# Mutating a nanobody against a DNA alkylation repair protein

The surface this nanobody covered was mostly helical and belonged to a DNA alkylation repair protein from Bacillaceae. It included a patch of methionines and aromatic rings, a group of aspartates, and a stretch rich in lysine and arginine.

Target sequence: MSEQVSKLKALFDENKNAANAGPMEAYMKHHFPFLGIKAPERTRLTRQFLNETAIHKGKTLPVSFLKELWALPEREYHYTAIDFTQRMHKVYEKEHLPFFEELIVTNSWWDSVDGLAPNVLGPYFKAYPDRLHHADKWALHENMWLRRTAILYQLKEKEQTDEERLFRYCRQNAQDPEFFIRKAIGWALREYSKTKPEPVENFIEKESLSNLSKREGLKQIQRVKKECSW

Starting nanobody: QVQLVESGGGVVQPGRSLRLSCAASGFISDDDDTGWYRQAPGKQRELVAYIDDSGEDIRYADSVKGRFTISRDNSKNTMYLQMNSLKPEDTAVYYCARYVGGYYVDFYWGQGTQVTVSS

Here is the predicted structure of the unmutated complex.
């Protein structure tokens, strides 16, 4: 264990909270242990750690440090690794994609994937659009977390959304009975409908989506219609 | 800030029903997941029921399955727990929880409402 990881671990261990850990673990179906450190406190502790070590001021992504955090069992370290990776987006290199893929397919649950997809893979593919053939493969992959990443990486793109690619990935997964895929399709369509409601409404009407994907995808469009029809 | 207010607790005889409500106010979203926890004296707080934002991921503790029903009404920012066939072991303070934020776990509790099942 590197000196930097040991320092962060000592700082987090001093601030663990058993009263919070139980409910956090139950919410995540006991897939991961938690220290019980909520996001505001985790952010404050991480800032203290960064001020003391300056590891975030390097010109390269510290992959070894991030892999050590990812290897720790408690979920707060995984969240810290995701946040740190996102923070360092300006130093991404094409060769980082295998590392990002490793994060998606290990310690996988909806929380880590939902952090990685829009916040890490979104900026990565914006910087390296010649790598988008990997997202095409992910949309058809046997691992559902890679499929969910393909559906969700454009969540924050608004007007810059590649609509053809978004709709293609949703269509390719439209018959998947997996809850986390059906929910991701609904969420991605709901979010994009805030920018382009008519293309989304037409897509949902034309395509054979699950009831969950349709209902969730239409939520924002229907909220706006209710507000305008009084 | 999110504020959660439970209501509907009380003292009832075994076999009777109660309906708990949890009204949310402040900075809230329909996309938040919600649940009910309970804490009996001397015990840790335990999950009773959970419902995600879509209403399709619903979970119950084994001890209440078939007797309790969780539901939500997003138009009123209110979550409900229908408790049927109440037993003395259901006696506890019941707390609603609301899970907020992005991809990481963060949550708020209500103040709790007492449910007492005794003759």
């Amino acid at each position: 264990m590197s000196e930097q990881v040991s320092k962060l671990k000592a700082l987090f261990d001093e601030n663990k909270n058993a009263a919070n850990a139980g409910p956090m673990e139950a919410y995540m179906k006991h897939h991961f242990p938690f220290l019980g450190i909520k996001a505001p406190e985790r952010t404050r502790l991480t800032r203290q750690f960064l001020n003391e070590t300056a590891i975030h001021k390097g010109k390269t992504l510290p992959v070894s440090f991030l892999k050590e955090l990812w290897a720790l069992p408690e979920r707060e370290y995984h969240y810290t690794a995701i946040d740190f990776t996102q923070r360092m987006h300006k130093v991404y290199e094409k060769e980082h994609l295998p590392f990002f893929e490793e994060l998606i397919v290990t310690n996988s649950w909806w929380d880590s994937v939902d952090g990685l997809a829009p916040n890490v893979l979104g900026p990565y593919f914006k910087a390296y659009p010649d790598r988008l053939h990997h997202a095409d493969k992910w949309a058809l992959h046997e691992n559902m977390w890679l499929r969910r990443t393909a559906i969700l990486y454009q969540l924050k793109e608004k007007e810059q959304t590649d609509e053809e690619r978004l709709f293609r990935y949703c269509r390719q997964n439209a018959q998947d009975p997996e809850f986390f895929i059906r929910k991701a399709i609904g969420w991605a369509l709901r979010e994009y409908s805030k920018t382009k409601p008519e293309p989304v409404e037409n897509f949902i009407e034309k395509e054979s989506l699950s009831n969950l994907s349709k209902r969730e995808g239409l939520k924002q469009i229907q909220r706006v219609k209710k507000e305008c029809s009084w | 800030q999110v504020q959660l207010v439970e209501s509907g607790g009380g003292v009832v005889q075994p076999g009777r029903s109660l309906r708990l409500s949890c009204a949310a106010s402040g900075f809230i979203s329909d996309d938040d997941d919600t649940g009910w926890y309970r804490q009996a004296p001397g015990k840790q707080r335990e999950l009773v029921a959970y419902i995600d934002d879509s209403g399709e991921d619903i979970r119950y503790a084994d001890s209440v399955k078939g007797r309790f029903t969780i539901s939500r009404d997003n138009s009123k920012n209110t979550m409900y727990l229908q408790m049927n066939s109440l037993k003395p072991e259901d006696t506890a303070v019941y707390y609603c929880a609301r899970y907020v934020g992005g991809y990481y776990v963060d949550f708020y509790w209500g103040q709790g409402t007492q449910v007492t099942v005794s003759s």

All structures and binding changes here were predicted by computation, not observed. A script chose the mutations, and each candidate was built from and compared with the parent, meaning the best design so far. Residues are numbered sequentially along each chain, not by an antibody scheme.

## Tyrosine in place of Asp30

The binder with tyrosine in place of Asp30 was predicted to bind far less avidly than the parent. This CDR1 aspartate had only grazed the target's Arg223, yet the candidate had no reliable bound pose. A bulky, neutral ring may have suited that basic neighborhood poorly, though so faint a contact hardly explained the loss.

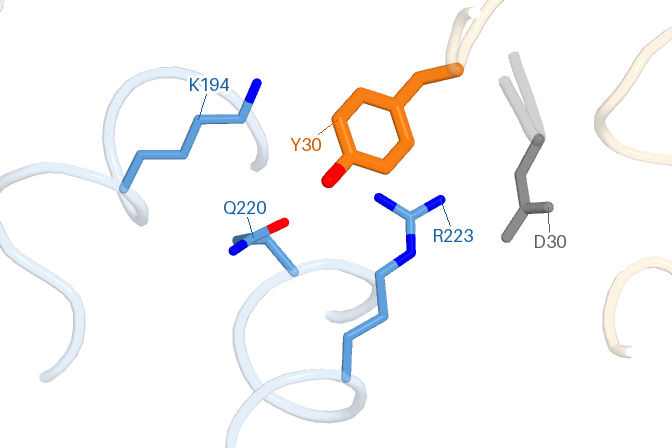
Tyrosine (orange) in place of Asp30 (gray), overlaid on the parent's pose, with target residues Lys194, Gln220 and Arg223 in blue. Dashes in these pictures mark polar contacts in a single prediction; the text follows the consensus of the predictions, so the two can differ.

## Leucine in place of Asp52, tryptophan in place of Asp57

What leucine in place of Asp52 and tryptophan in place of Asp57 did, basically, was sharply reduce predicted binding. In the parent's CDR2, Asp52 formed a salt bridge with the target's Lys183, while Asp57 rested against the target's Phe179. The candidate could not be placed with confidence. Lost charge, added bulk or both could have been responsible.

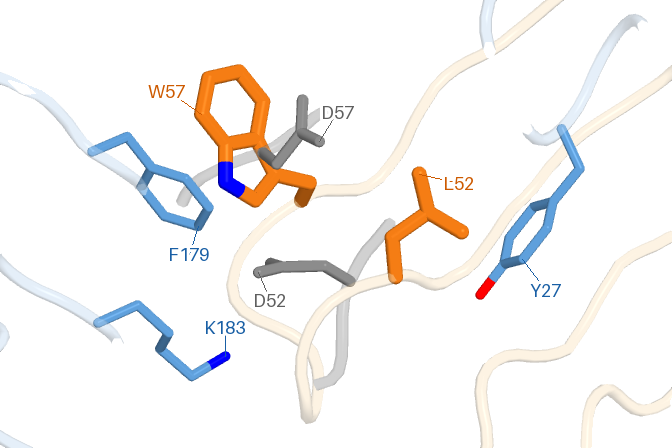
Leucine in place of Asp52 and tryptophan in place of Asp57, with the target's Tyr27, Phe179 and Lys183.

## Isoleucine in place of Tyr99, tyrosine in place of Phe107

Isoleucine in place of Tyr99, together with tyrosine in place of Phe107, greatly weakened modelled binding. Both original CDR3 rings had touched the target: Tyr99 lay against its Tyr27, while Phe107 nestled among its Asn20, Pro23, Met24 and Lys38 and made a backbone hydrogen bond to that lysine. No dependable pose emerged, and the two mutations' effects could not be separated.

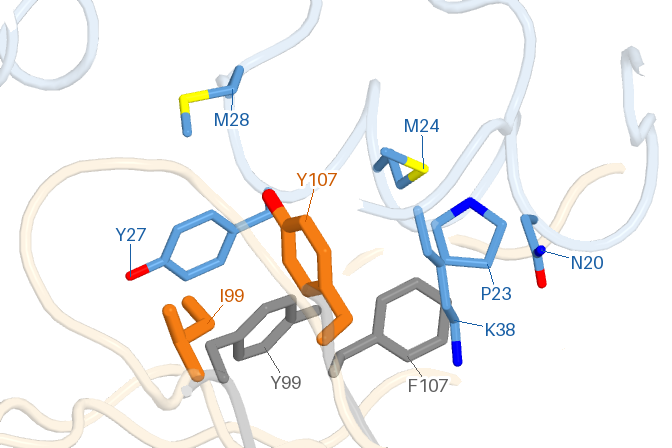
Isoleucine in place of Tyr99 and tyrosine in place of Phe107, with target residues including Pro23, Met24, Tyr27 and Lys38.

## Glutamate in place of Asp30

Introduced into the binder, glutamate in place of Asp30 gave a predicted affinity that was roughly conserved. The longer side chain kept the negative charge and turned a glancing contact with the target's Arg223 into a salt bridge. Such bridges can earn little when water competes for both charges, which may have been the case here. The mutation was not kept.

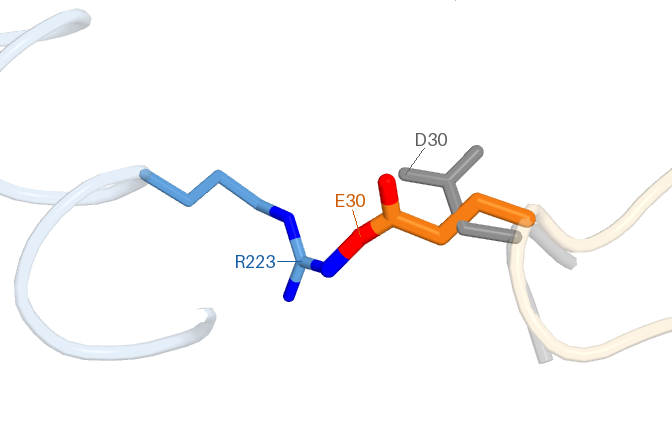
Glutamate in place of Asp30, with the target's Arg223.

## Arginine in place of Glu56, glutamine in place of Arg59

With arginine in place of Glu56 and glutamine in place of Arg59, the binder was expected to hold the target much less avidly. In CDR2, Glu56 had formed salt bridges with the target's Arg182 and Arg215 and touched its Leu212. The binder's Arg59 had hydrogen-bonded to the backbone of the target's Tyr27 and leaned on its Lys29. The candidate's pose was uncertain. Repulsion between arginines seemed a likely cause, although the glutamine may have contributed.

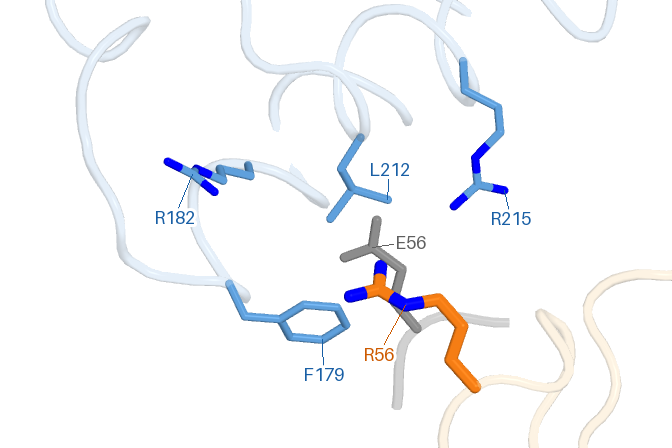
Arginine in place of Glu56, with the target's Phe179, Arg182, Leu212 and Arg215.

## Tryptophan in place of Phe107

The effect of tryptophan in place of Phe107 was a steep drop in computed binding. The phenyl ring had fitted against the target's Asn20, Pro23, Met24 and Lys38, and enlarging it left no convincing complex. The site probably had little tolerance for extra size or polarity, a reading also consistent with the earlier paired mutation that put tyrosine here.

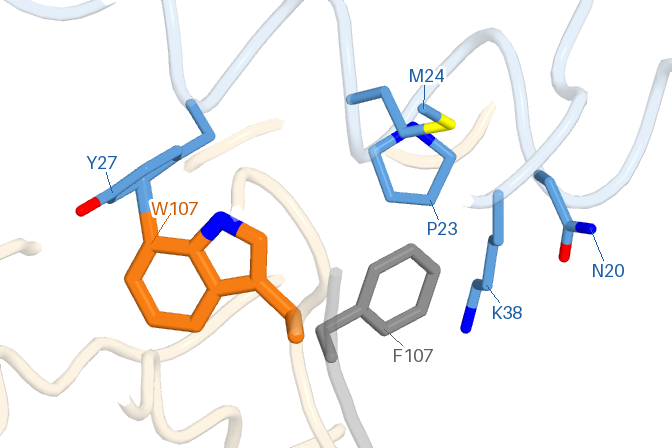
Tryptophan in place of Phe107, with the target's Asn20, Pro23, Met24, Tyr27 and Lys38.

## Arginine in place of Ser54

Arginine in place of Ser54 severely weakened predicted binding. The small CDR2 serine had sat against the target's Lys183, whereas the candidate found no clear position on the target. A long, positive side chain plausibly met both crowding and repulsion near the target's Lys183, Arg215 and Lys219.

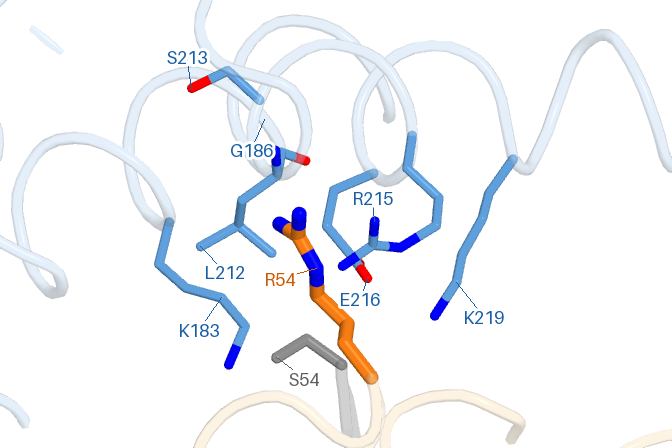
Arginine in place of Ser54, overlaid on the parent's pose, with target residues including Lys183, Arg215, Glu216 and Lys219.

## Leucine in place of Tyr103

Leucine in place of Tyr103 gave a modelled affinity that was badly compromised. This CDR3 tyrosine had hydrogen-bonded to the target's Asp83 and lain across its Asp111, Asp114 and Gly115. Leucine retained only the contacts with Asp114 and Gly115. Shorter and lacking a hydroxyl, it was apparently a poor match for this acidic patch.

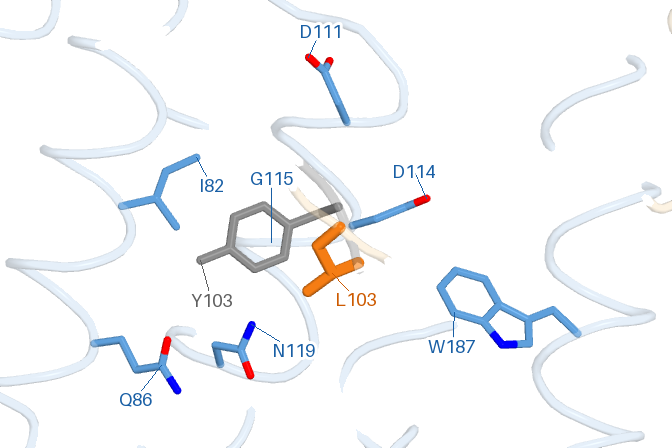
Leucine in place of Tyr103, with target residues including Ile82, Asp111, Asp114 and Gly115.

## Leucine in place of Asp53

The binder with leucine in place of Asp53 was predicted to bind far less avidly than the parent. This CDR2 aspartate had formed a salt bridge with the target's Lys183 while sitting near the like charge of its Glu216. Leucine removed both attraction and repulsion, and no trustworthy pose remained, suggesting that the bridge was worth more than the repulsion cost.

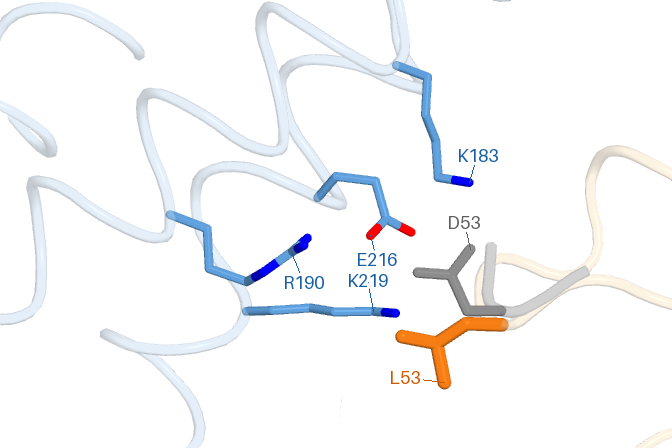
Leucine in place of Asp53, overlaid on the parent's pose, with the target's Lys183, Arg190, Glu216 and Lys219.

## Phenylalanine in place of Tyr99

What phenylalanine in place of Tyr99 did was boost predicted binding. Both rings lay against the target's Tyr27, so the contacts did not explain the gain. Perhaps the hydroxyl had been partly buried without a good partner. This candidate replaced the starting design as the parent.

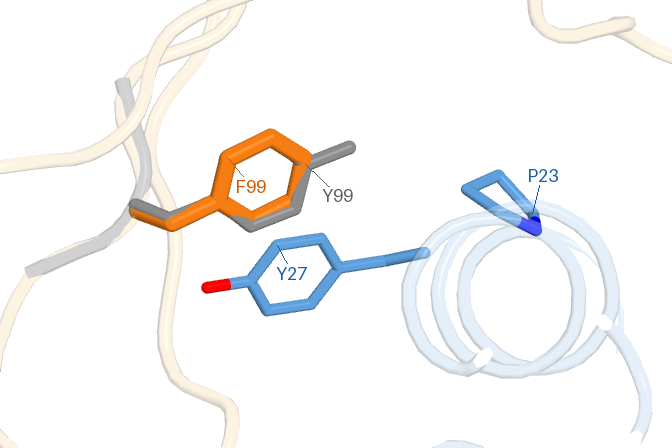
Phenylalanine in place of Tyr99, with the target's Pro23 and Tyr27.

## Asparagine in place of Asp33

Asparagine in place of Asp33 improved computed binding. The CDR1 aspartate had both pressed against and hydrogen-bonded to the target's Tyr27, and asparagine preserved the hydrogen bond. A neutral amide is generally cheaper to withdraw from water than a carboxylate, which may account for the benefit. Asn33 was carried forward alongside Phe99.

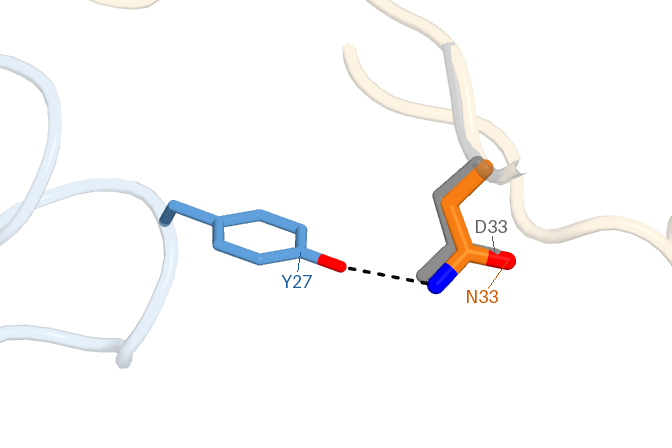
Asparagine in place of Asp33, with the target's Tyr27.

## Tyrosine in place of Asn33

Introduced into this parent, tyrosine in place of Asn33 gave a much lower predicted affinity. Asparagine had supplied a hydrogen bond to the target's Tyr27, but with tyrosine the complex could not be modelled reliably. Since both aspartate and asparagine had fitted, the ring was probably too large.

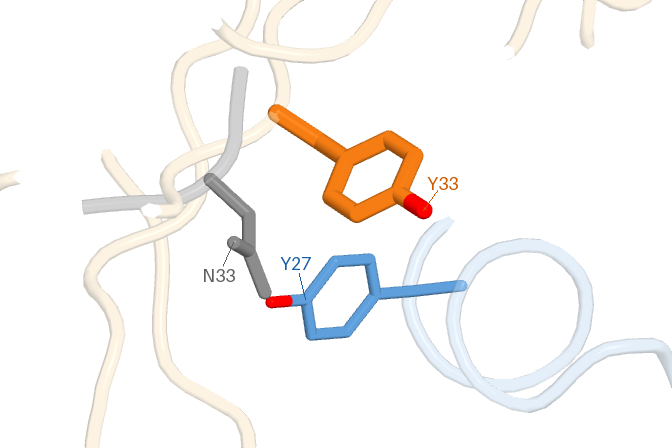
Tyrosine in place of Asn33, with the target's Tyr27.

## Glutamate in place of Gly55, phenylalanine in place of Val105

The binder with glutamate in place of Gly55 and phenylalanine in place of Val105 was expected to bind more avidly than the parent. Position 55, in CDR2, made no consistent target contact before or after. In CDR3, Phe105 met the same target residues as valine had: Met24, Tyr27, Met28, Phe34 and Tyr79. Elsewhere, the binder's Ser54 gained contact with the target's Glu216, and the binder's Tyr104 lost touch with the target's Tyr79.

The ring may have filled the hydrophobic patch more fully, and the glutamate may have attracted the basic stretch from a distance, but neither was tested alone. Both were carried forward.

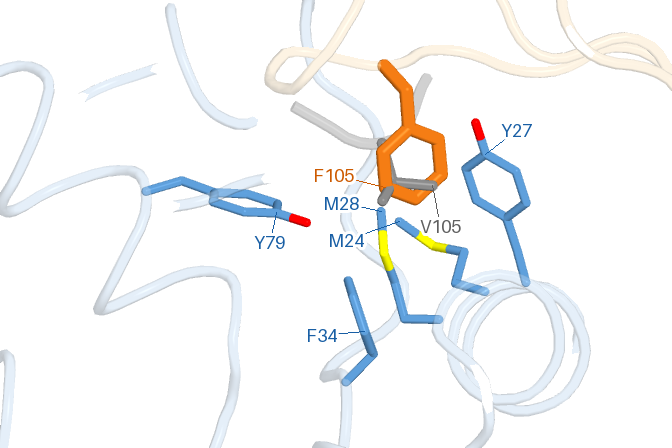
Phenylalanine in place of Val105, with the target's Met24, Tyr27, Met28, Phe34 and Tyr79.

## Isoleucine in place of Asp52, histidine in place of Tyr104

The net effect of isoleucine in place of Asp52 and histidine in place of Tyr104 was to cut modelled binding drastically. The parent's Asp52 paired with the target's Lys183, and its Tyr104 by now touched and hydrogen-bonded to the target's Asp83. The candidate had no well-defined pose. Replacing Asp52 with a hydrophobic residue had again accompanied a large loss, but again a second mutation clouded the cause.

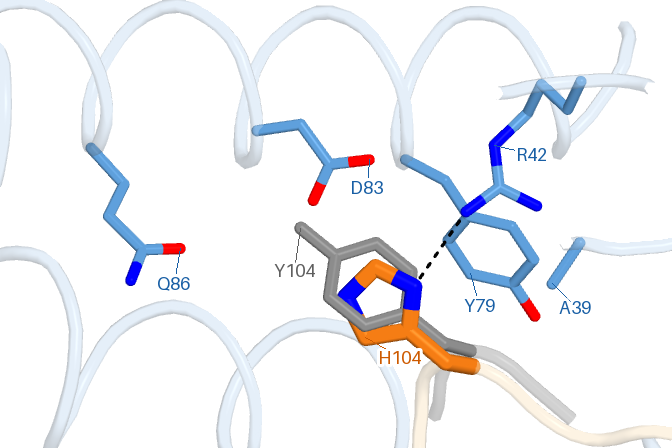
Histidine in place of Tyr104, with the target's Ala39, Arg42, Tyr79, Asp83 and Gln86.

## Glutamate in place of Gly102

Glutamate in place of Gly102 weakened predicted binding. The CDR3 glycine had just brushed the target's Trp110, whereas glutamate lay against its Trp187. The binder's Tyr103 exchanged the target's Asp111 for Pro118 and Lys156, and contact with the target's Tyr79 passed from the binder's Phe105 to its Tyr104. The added side chain seemingly nudged the loop into a poorer arrangement, and the parent was retained.

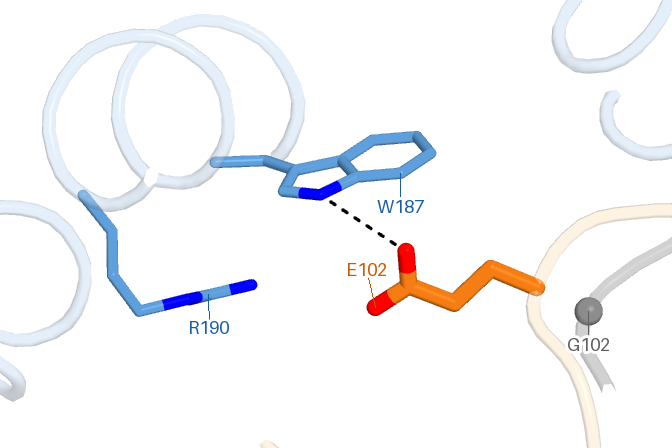
Glutamate in place of Gly102, with the target's Trp187 and Arg190.

## The design with Asn33, Glu55, Phe99 and Phe105

The best design overall had asparagine in place of Asp33, glutamate in place of Gly55, and phenylalanine in place of both Tyr99 and Val105. It was predicted to bind far better than the starting nanobody, through a confidently modelled interface.

Its sequence: QVQLVESGGGVVQPGRSLRLSCAASGFISDDDNTGWYRQAPGKQRELVAYIDDSEEDIRYADSVKGRFTISRDNSKNTMYLQMNSLKPEDTAVYYCARFVGGYYFDFYWGQGTQVTVSS

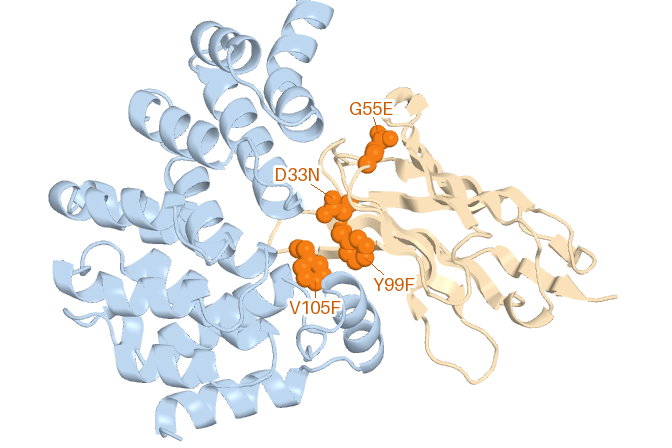
The whole final complex, with the target pale blue, the binder pale orange and the mutated side chains as orange spheres.

## What this target wanted from a binder

Around the target's Tyr27 and nearby methionines, the predictions favored phenylalanine at binder positions 99 and 107 and a compact, neutral hydrogen-bonding residue at 33. Phenylalanine at 105 also suited this patch, though its support came only in combination with Glu55. Against the target's aspartates, tyrosine was preferred to leucine at binder position 103, with Tyr104 supplying a hydrogen bond beside it.

Facing the target's Arg182, Lys183 and Arg215, the predictions favored an acidic CDR2, with salt bridges from Asp52, Asp53 and Glu56 and a small residue at 54. Of those acids, only Asp53 was tested alone.

The predictions argued against stripping those charges, adding arginine among them, or putting tyrosine at binder positions 30 or 33, tryptophan at 107 or glutamate at 102. Overall, they favored preserving the charge pairing while refining the side chains around the target's Tyr27.